The target is the IIA component of a beta-glucoside-specific phosphotransferase system (PTS) from Bacilli.

Target sequence: MADNNELTTELDSMAIILHAGNAKSCAFEALKEVKERNTEAFTRKITEAKEEIKLAHRAHAELLRKLSSENRMKEVDLLLVHAEGHLSSTDIAVDMIRELGEIYQWKWSLSNE

Starting design, a 74-residue minibinder: NNEELLEIAEAAYEMAQDEKEMLLELLEEVEDLVAEFGDDDVGDFLERIKEFIEALESDIDAAKEIIEMLKRRQ

This is the structural model for those sequences.
């Protein structure tokens, strides 16, 4: 409770990283599900991963607004670069996992003919 | 400060390594798919994974150079 609503740039940056990490975790869980033919769980987990990506982007945009308004961009330049790189690689990874999982879904639908 | 910047750079390096390991795992998953179903349907997908791994290797090299630079500034 003592740290609720903490506005330090470190906590804001960790939120970006946490949501991006959650997105990747959800995507790999989805891949595991589709390999076991659990296609509904795959779709649900991919949707969850995309929601985490949206949260990461929102947190990133809020951090940028906060730093600009407070004239504190110098404090976190490398941290911002890190967060931006992490967001970009997460978008790519989730999209690649989605595509791979969709190949499994397609292959499973053929084998059920 | 330089110590804080170094911690950030080292975290970036570790995360890029983790992402590379993830993409190598995905490459194995594609190989599993080919072994199960066969054929060339995934050829373009394999090339895309390899391209992303190469991009991560470039990011890892850059992070390593930044870490070395920051350590020399100590």
């Amino acid at each position: 409770m003592a740290d609720n609503n903490e506005l330090t740039t470190e906590l804001d940056s960790m939120a970006i990283i946490l949501h991006a990490g959650n997105a990747k975790s959800c995507a790999f869980e989805a891949l595991k599900e589709v390999k076991e033919r659990n296609t509904e769980a795959f779709t649900r987990k991919i949707t969850e991963a995309k929601e985490e990506i949206k949260l990461a982007h929102r947190a990133h945009a809020e951090l940028l607004r906060k730093l600009s308004s407070e004239n504190r961009m110098k404090e976190v330049d490398l941290l911002l670069v890190h967060a931006e790189g992490h967001l970009s690689s997460t978008d790519i990874a989730v999209d690649m996992i989605r595509e791979l999982g969709e190949i499994y879904q397609w292959k499973w639908s053929l084998s059920n003919e | 400060n330089n110590e804080e910047l170094l911690e950030i750079a080292e975290a970036a390096y570790e995360m890029a390594q983790d992402e590379k390991e993830m993409l190598l795992e995905l490459l194995e998953e594609v190989e599993d798919l080919v072994a199960e179903f066969g054929d060339d349907d995934v050829g373009d997908f394999l090339e895309r994974i390899k391209e992303f791994i190469e991009a991560l290797e470039s990011d890892i090299d850059a992070a390593k150079e930044i870490i070395e630079m920051l350590k020399r500034r100590q």

Every structure and binding outcome here is computed from a model, not measured.

The binder rests two helices against the target's helices. On its first helix, Met22, Leu26, Val30 and Leu33 follow a hydrophobic strip that includes target Phe28, Met96 and Leu100. From the second, Phe45, Ile49 and Phe52 converge on target Met96. Salt bridges reach target Lys35, Glu99 and Lys107. Each trial mutates the binder and is compared with the parent sequence, the best design so far.

Problem 1. If we swap in Glu4Asp + Glu29Pro + Asp41His, does the binder hold the target any differently?

Solution. Yes, it is predicted to lose hold, and cannot be placed reliably. In the parent, Glu29 and Asp41 pair with target Lys35 and Lys107, while Glu4 makes no lasting contact. Proline may disrupt the first helix, though no mutation is isolated.

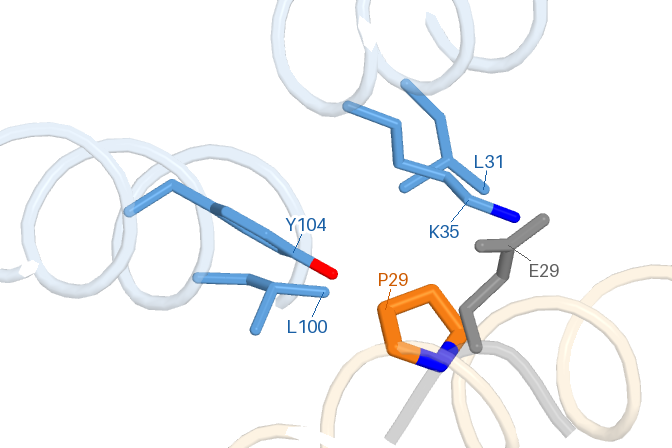
Glu29Pro near target Leu31 and Lys35, with the old side chain gray, the new one orange and target residues blue. These views use one predicted model apiece and draw its polar contacts as dashes; the text follows the consensus of the predictions, so the two can differ.

Problem 2. What is the effect of Asp41Ile on affinity?

Solution. Predicted affinity is about the same. The second helix loses this salt bridge to target Lys107, but the binder shifts and its Glu36 takes over the pairing, which may compensate.

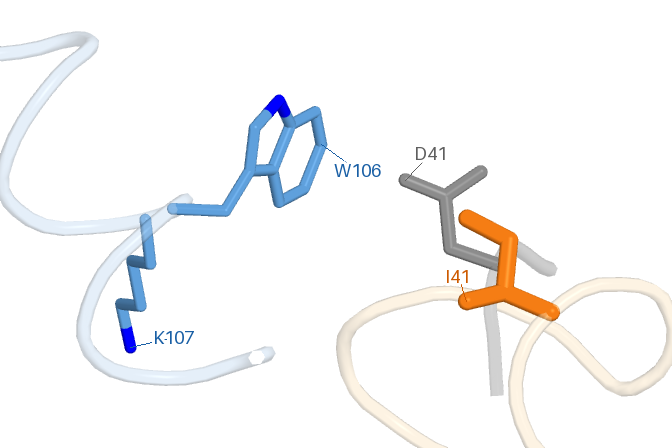
Asp41Ile near target Trp106 and Lys107.

Problem 3. Does Leu5Phe + Ala12Tyr + Glu19Arg + Glu29Gln weaken or strengthen the grip?

Solution. Neither, as modelled. Neither new ring engages the target. Arg19 preserves the hydrogen bond to target Ser89, and Gln29 trades the salt bridge with target Lys35 for a hydrogen bond, so similar contacts survive.

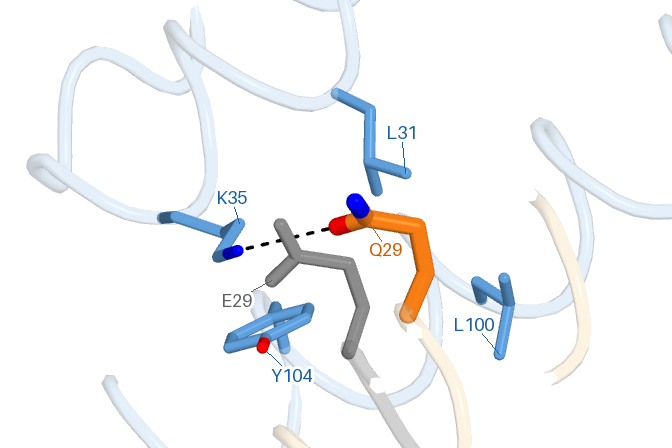
Glu29Gln near target Leu31 and Lys35.

Problem 4. Does Met22Trp improve complementarity at the interface?

Solution. No, predicted binding worsens, with no dependable placement of the binder. Flexible Met22 fits among target Lys24, Phe28 and Ala93, where a rigid indole is probably too bulky.

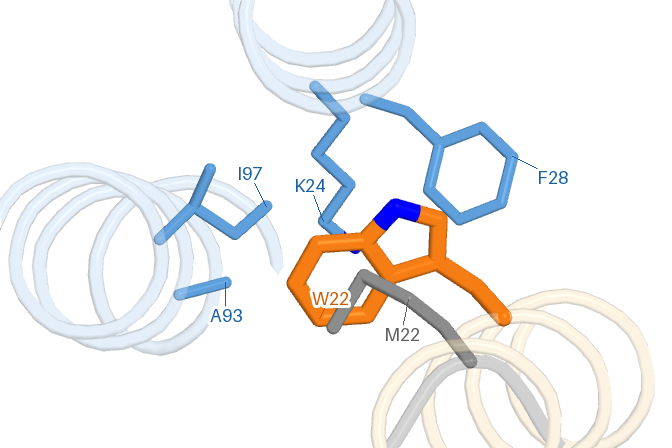
Met22Trp near target Lys24, Phe28 and Ala93.

Problem 5. With Leu26Val + Ala35Asp + Ile49Val, does the binder hold on any differently?

Solution. Not really, the prediction suggests. The binder shifts, and position 26 exchanges target Phe28, Met96 and Ile97 for Leu100. Shorter Val49 only grazes target Met96, and position 35 stays clear. A new hydrogen bond from binder Glu29 to target Tyr104 may offset lost packing.

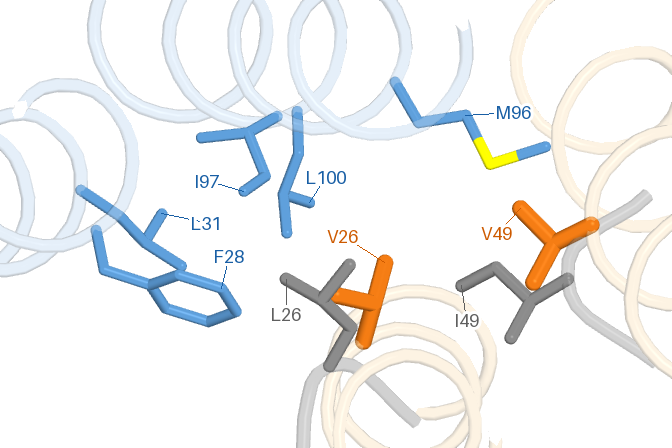
Leu26Val + Ile49Val near target Phe28, Met96 and Leu100.

Problem 6. How does Glu4Ile + Glu19Ala + Asp41Ala affect affinity?

Solution. There is no discernible predicted effect. Position 4 remains unengaged, while the alanines remove the hydrogen bond to target Ser89 and the salt bridge to target Lys107. Apparently neither is essential here.

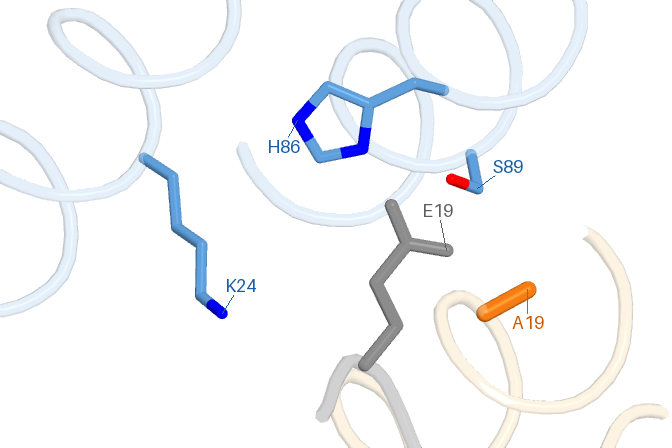
Glu19Ala near target Lys24, His86 and Ser89.

Problem 7. Would Ala11Lys loosen or tighten the grip?

Solution. The predicted grip is essentially unchanged. Ala11 skims target His82, and lysine merely brushes target Glu10 without forming a salt bridge.

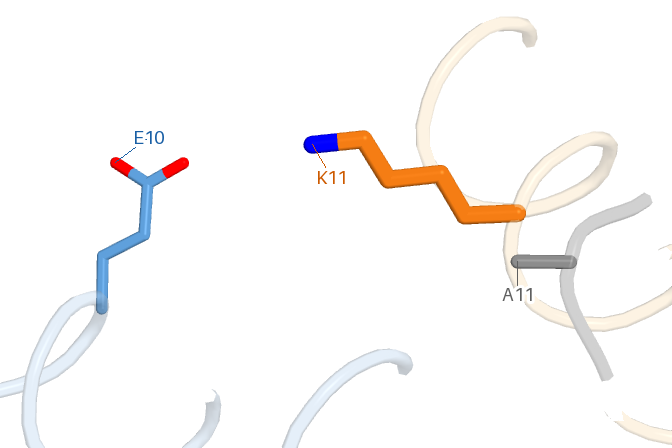
Ala11Lys near target Glu10.

Problem 8. Does Asp41Asn give a better fit?

Solution. No, modelled binding stays about level. The neutral amide gives up target Lys107, while binder Arg48 gains contact with target Met96. Again, the charge at 41 looks dispensable.

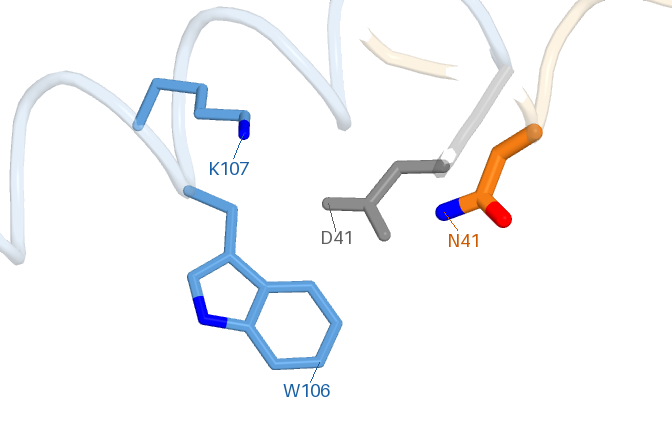
Asp41Asn near target Trp106 and Lys107.

Problem 9. If we swap in Glu4Pro, does the hold change?

Solution. Not appreciably in the prediction, though the variant's placement is uncertain, leaving this result doubtful. Glu4 has no regular partner to lose, and helices often tolerate proline near their start.

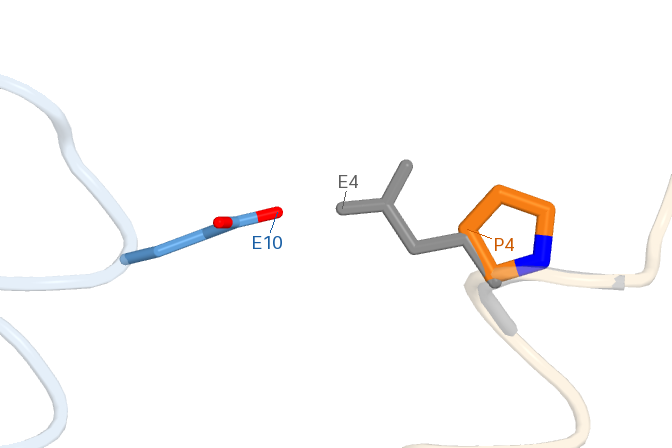
Glu4Pro near target Glu10, with the variant laid onto the earlier design's pose.

Problem 10. What does Leu5Asp + Met15Thr + Glu29Asp + Ile49Val do to affinity?

Solution. Predicted affinity increases, making this the parent sequence. Position 5 now reaches target Leu78. Thr15 keeps target His86 but loses His82, Asp29 keeps target Lys35 but loses Leu31, and Val49 draws back from target Met96. Elsewhere, binder Glu36 pairs with target Lys107, Leu26 gains target Leu100, and Phe37 moves from target Tyr104 and Trp108 to Trp106. The contacts single out no cause.

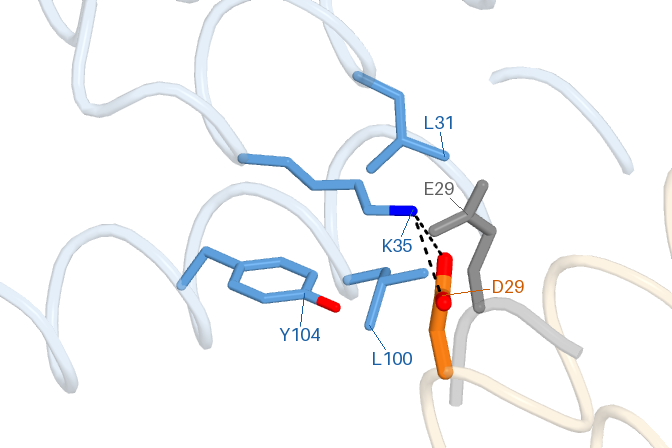
Glu29Asp near target Leu31 and Lys35.

Problem 11. Does Val42Ile weaken or strengthen the grip?

Solution. It greatly strengthens the predicted grip and is carried forward. Valine on the second helix hardly reaches target Ile103, whereas isoleucine nestles against it. The extra carbon probably fills a hydrophobic gap while preserving the branched shape.

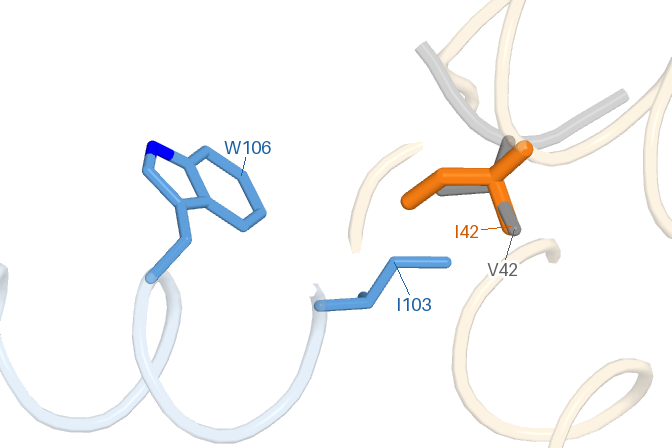
Val42Ile near target Ile103 and Trp106.

Problem 12. Does Ala9Phe + Ile42Phe + Phe45Tyr improve complementarity?

Solution. No, predicted binding is far worse, and no trustworthy arrangement emerges. Ala9 lies off the interface, but Ile42 meets target Ile103 and Phe45 spans target Met96, Glu99, Leu100 and Ile103. Enlarging both may overcrowd that patch.

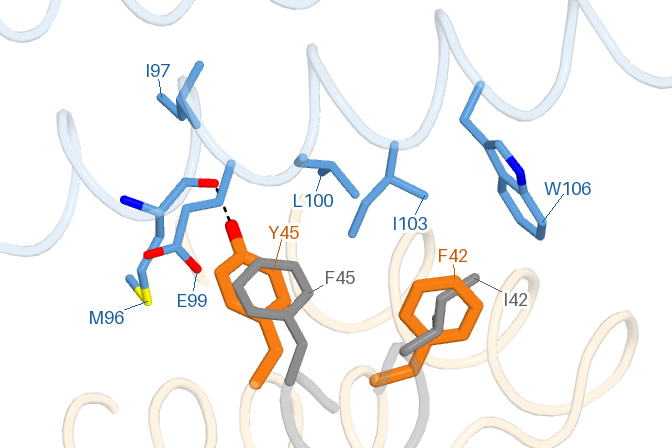
Ile42Phe + Phe45Tyr near target Met96, Leu100 and Ile103.

Problem 13. With Glu10Lys + Met22Lys + Leu23Met, is the hold any different?

Solution. Yes, it is predicted to hold better, and all three mutations are kept. Binder position 10 stays unengaged. Lys22 leaves target Lys24 but still leans on Phe28, presumably through its hydrocarbon stem. Leu23 only skims target Ala93, whereas Met23 reaches Met96, and binder Ile8 gains target His82. The added packing may help, but the credit cannot be divided.

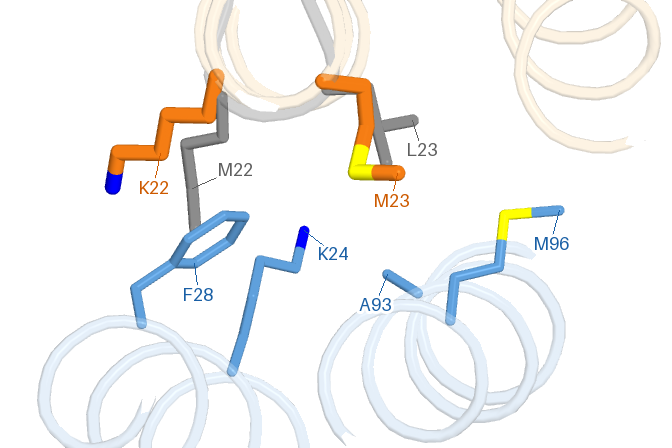
Met22Lys + Leu23Met near target Lys24, Phe28 and Met96.

Problem 14. What is the effect of Glu4Arg + Glu36Leu + Phe52Ser + Leu56Arg on affinity?

Solution. Predicted affinity falls sharply. Arg4 replaces a like-charge approach to target Glu6 with salt bridges to target Glu10 and Asp77, and position 56 still just grazes target Ser89. However, Leu36 cannot pair with target Lys107, and Ser52 retains Met96 but abandons Ser89, Ile92 and Ala93 on the target. These losses probably outweigh the new bridges.

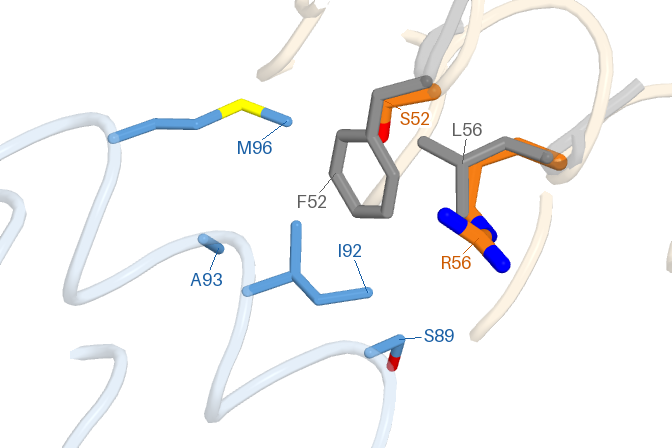
Phe52Ser + Leu56Arg near target Ser89, Ile92, Ala93 and Met96.

Problem 15. Would Glu36Lys loosen or tighten the grip?

Solution. It loosens the predicted grip. The salt bridge from the first helix to target Lys107 becomes an encounter between positive charges, which likely repel.

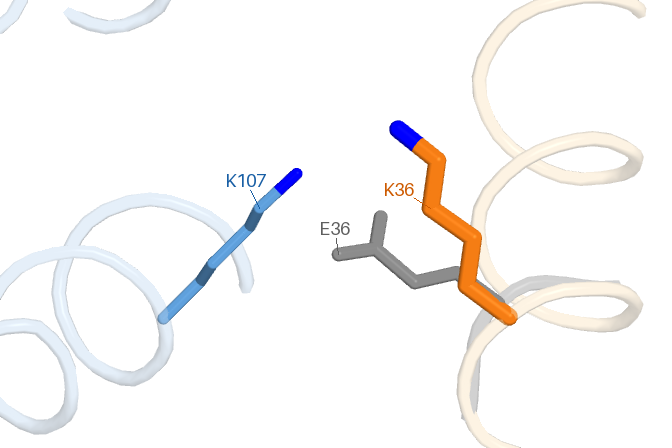
Glu36Lys near target Lys107.

Problem 16. Does Ala11Val + Glu19Asp + Phe45Tyr + Phe52Tyr give a better fit?

Solution. No, modelled binding worsens. Val11 loses a faint contact with target His82, and Asp19 keeps the parent's salt bridge to target Lys24 but drops Ser89. Tyr45 and Tyr52 hydrogen-bond to the target backbone at Met96 and Ser89, respectively, yet binder Thr15, Met23 and Leu26 lose packing. The hydroxyls may not repay the cost of burying them.

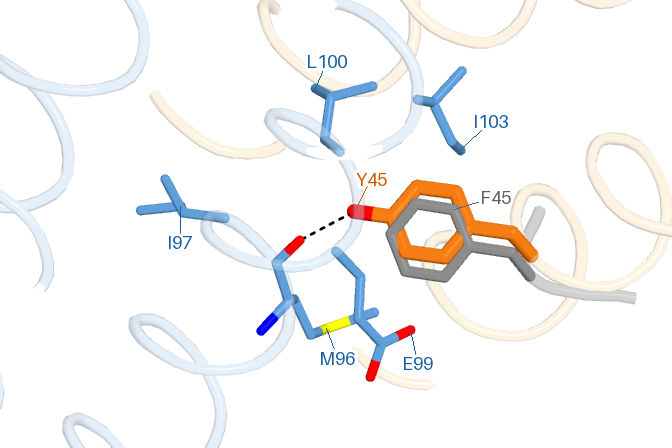
Phe45Tyr near target Met96, Glu99, Leu100 and Ile103.

Problem 17. If we swap in Glu19Met, does the binder hold on differently?

Solution. Yes, it is predicted to hold better and becomes the parent sequence. Polar bonds to target Lys24 and Ser89 give way to packing against target Lys24, Phe28 and Ala93, while binder Asp18 takes over the Lys24 salt bridge. Methionine seems to add hydrophobic contact that the earlier arginine, alanine and aspartate do not supply.

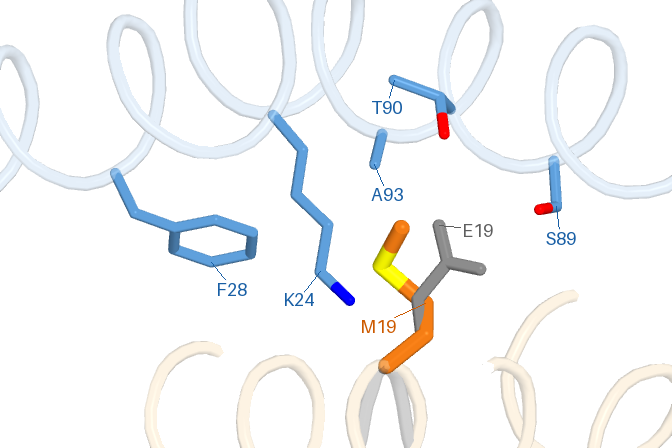
Glu19Met near target Lys24, Phe28, Ser89 and Ala93.

Problem 18. How does Met19Tyr + Lys22Ile + Glu36Tyr affect affinity?

Solution. Predicted affinity decreases. Tyr19 reaches target His86 and Ser89 and hydrogen-bonds to Thr90, but leaves Phe28, as does binder Met23. Ile22 adds contact with target Lys24. Tyr36 rests against target Lys107 without a salt bridge, a plausible cost given the other results at 36, though not isolated here.

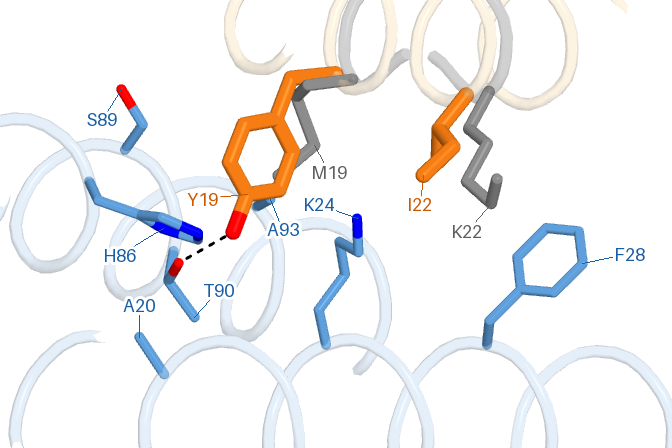
Met19Tyr + Lys22Ile near target Lys24, Phe28, His86 and Thr90.

The best design comes from trial 17, with a confidently modelled interface and far better predicted binding than the start. It carries Leu5Asp + Glu10Lys + Met15Thr + Glu19Met + Met22Lys + Leu23Met + Glu29Asp + Val42Ile + Ile49Val.

Final sequence: NNEEDLEIAKAAYETAQDMKEKMLELLEDVEDLVAEFGDDDIGDFLERVKEFIEALESDIDAAKEIIEMLKRRQ

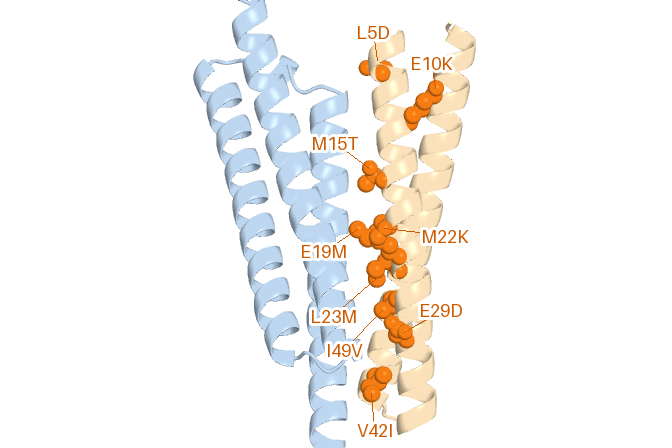
The whole final complex, with the target pale blue, the binder pale orange and side chains that differ from the start as orange spheres.

The predictions favor closely fitted hydrophobic side chains along this target's helices. The clearest evidence is for binder Ile42 against target Ile103 and flexible Met19 beside target Phe28 and Ala93. The best design also covers target Phe28 with Lys22 and Met23, Leu100 with Leu26 and Val30, and the patch around Met96 with Phe45 and Phe52. At the edges, it sets acidic binder residues 18, 29 and 36 against target Lys24, Lys35 and Lys107, and Arg48 against target Glu99, while the charge at binder position 41 appears optional.

The predictions disfavor tryptophan at binder position 22 and lysine at 36. With less certainty, because these mutations come in groups, they also argue against proline at 29, uncharged replacements at 36, phenylalanine at 42, tyrosine at 19, 45 or 52, and serine at 52.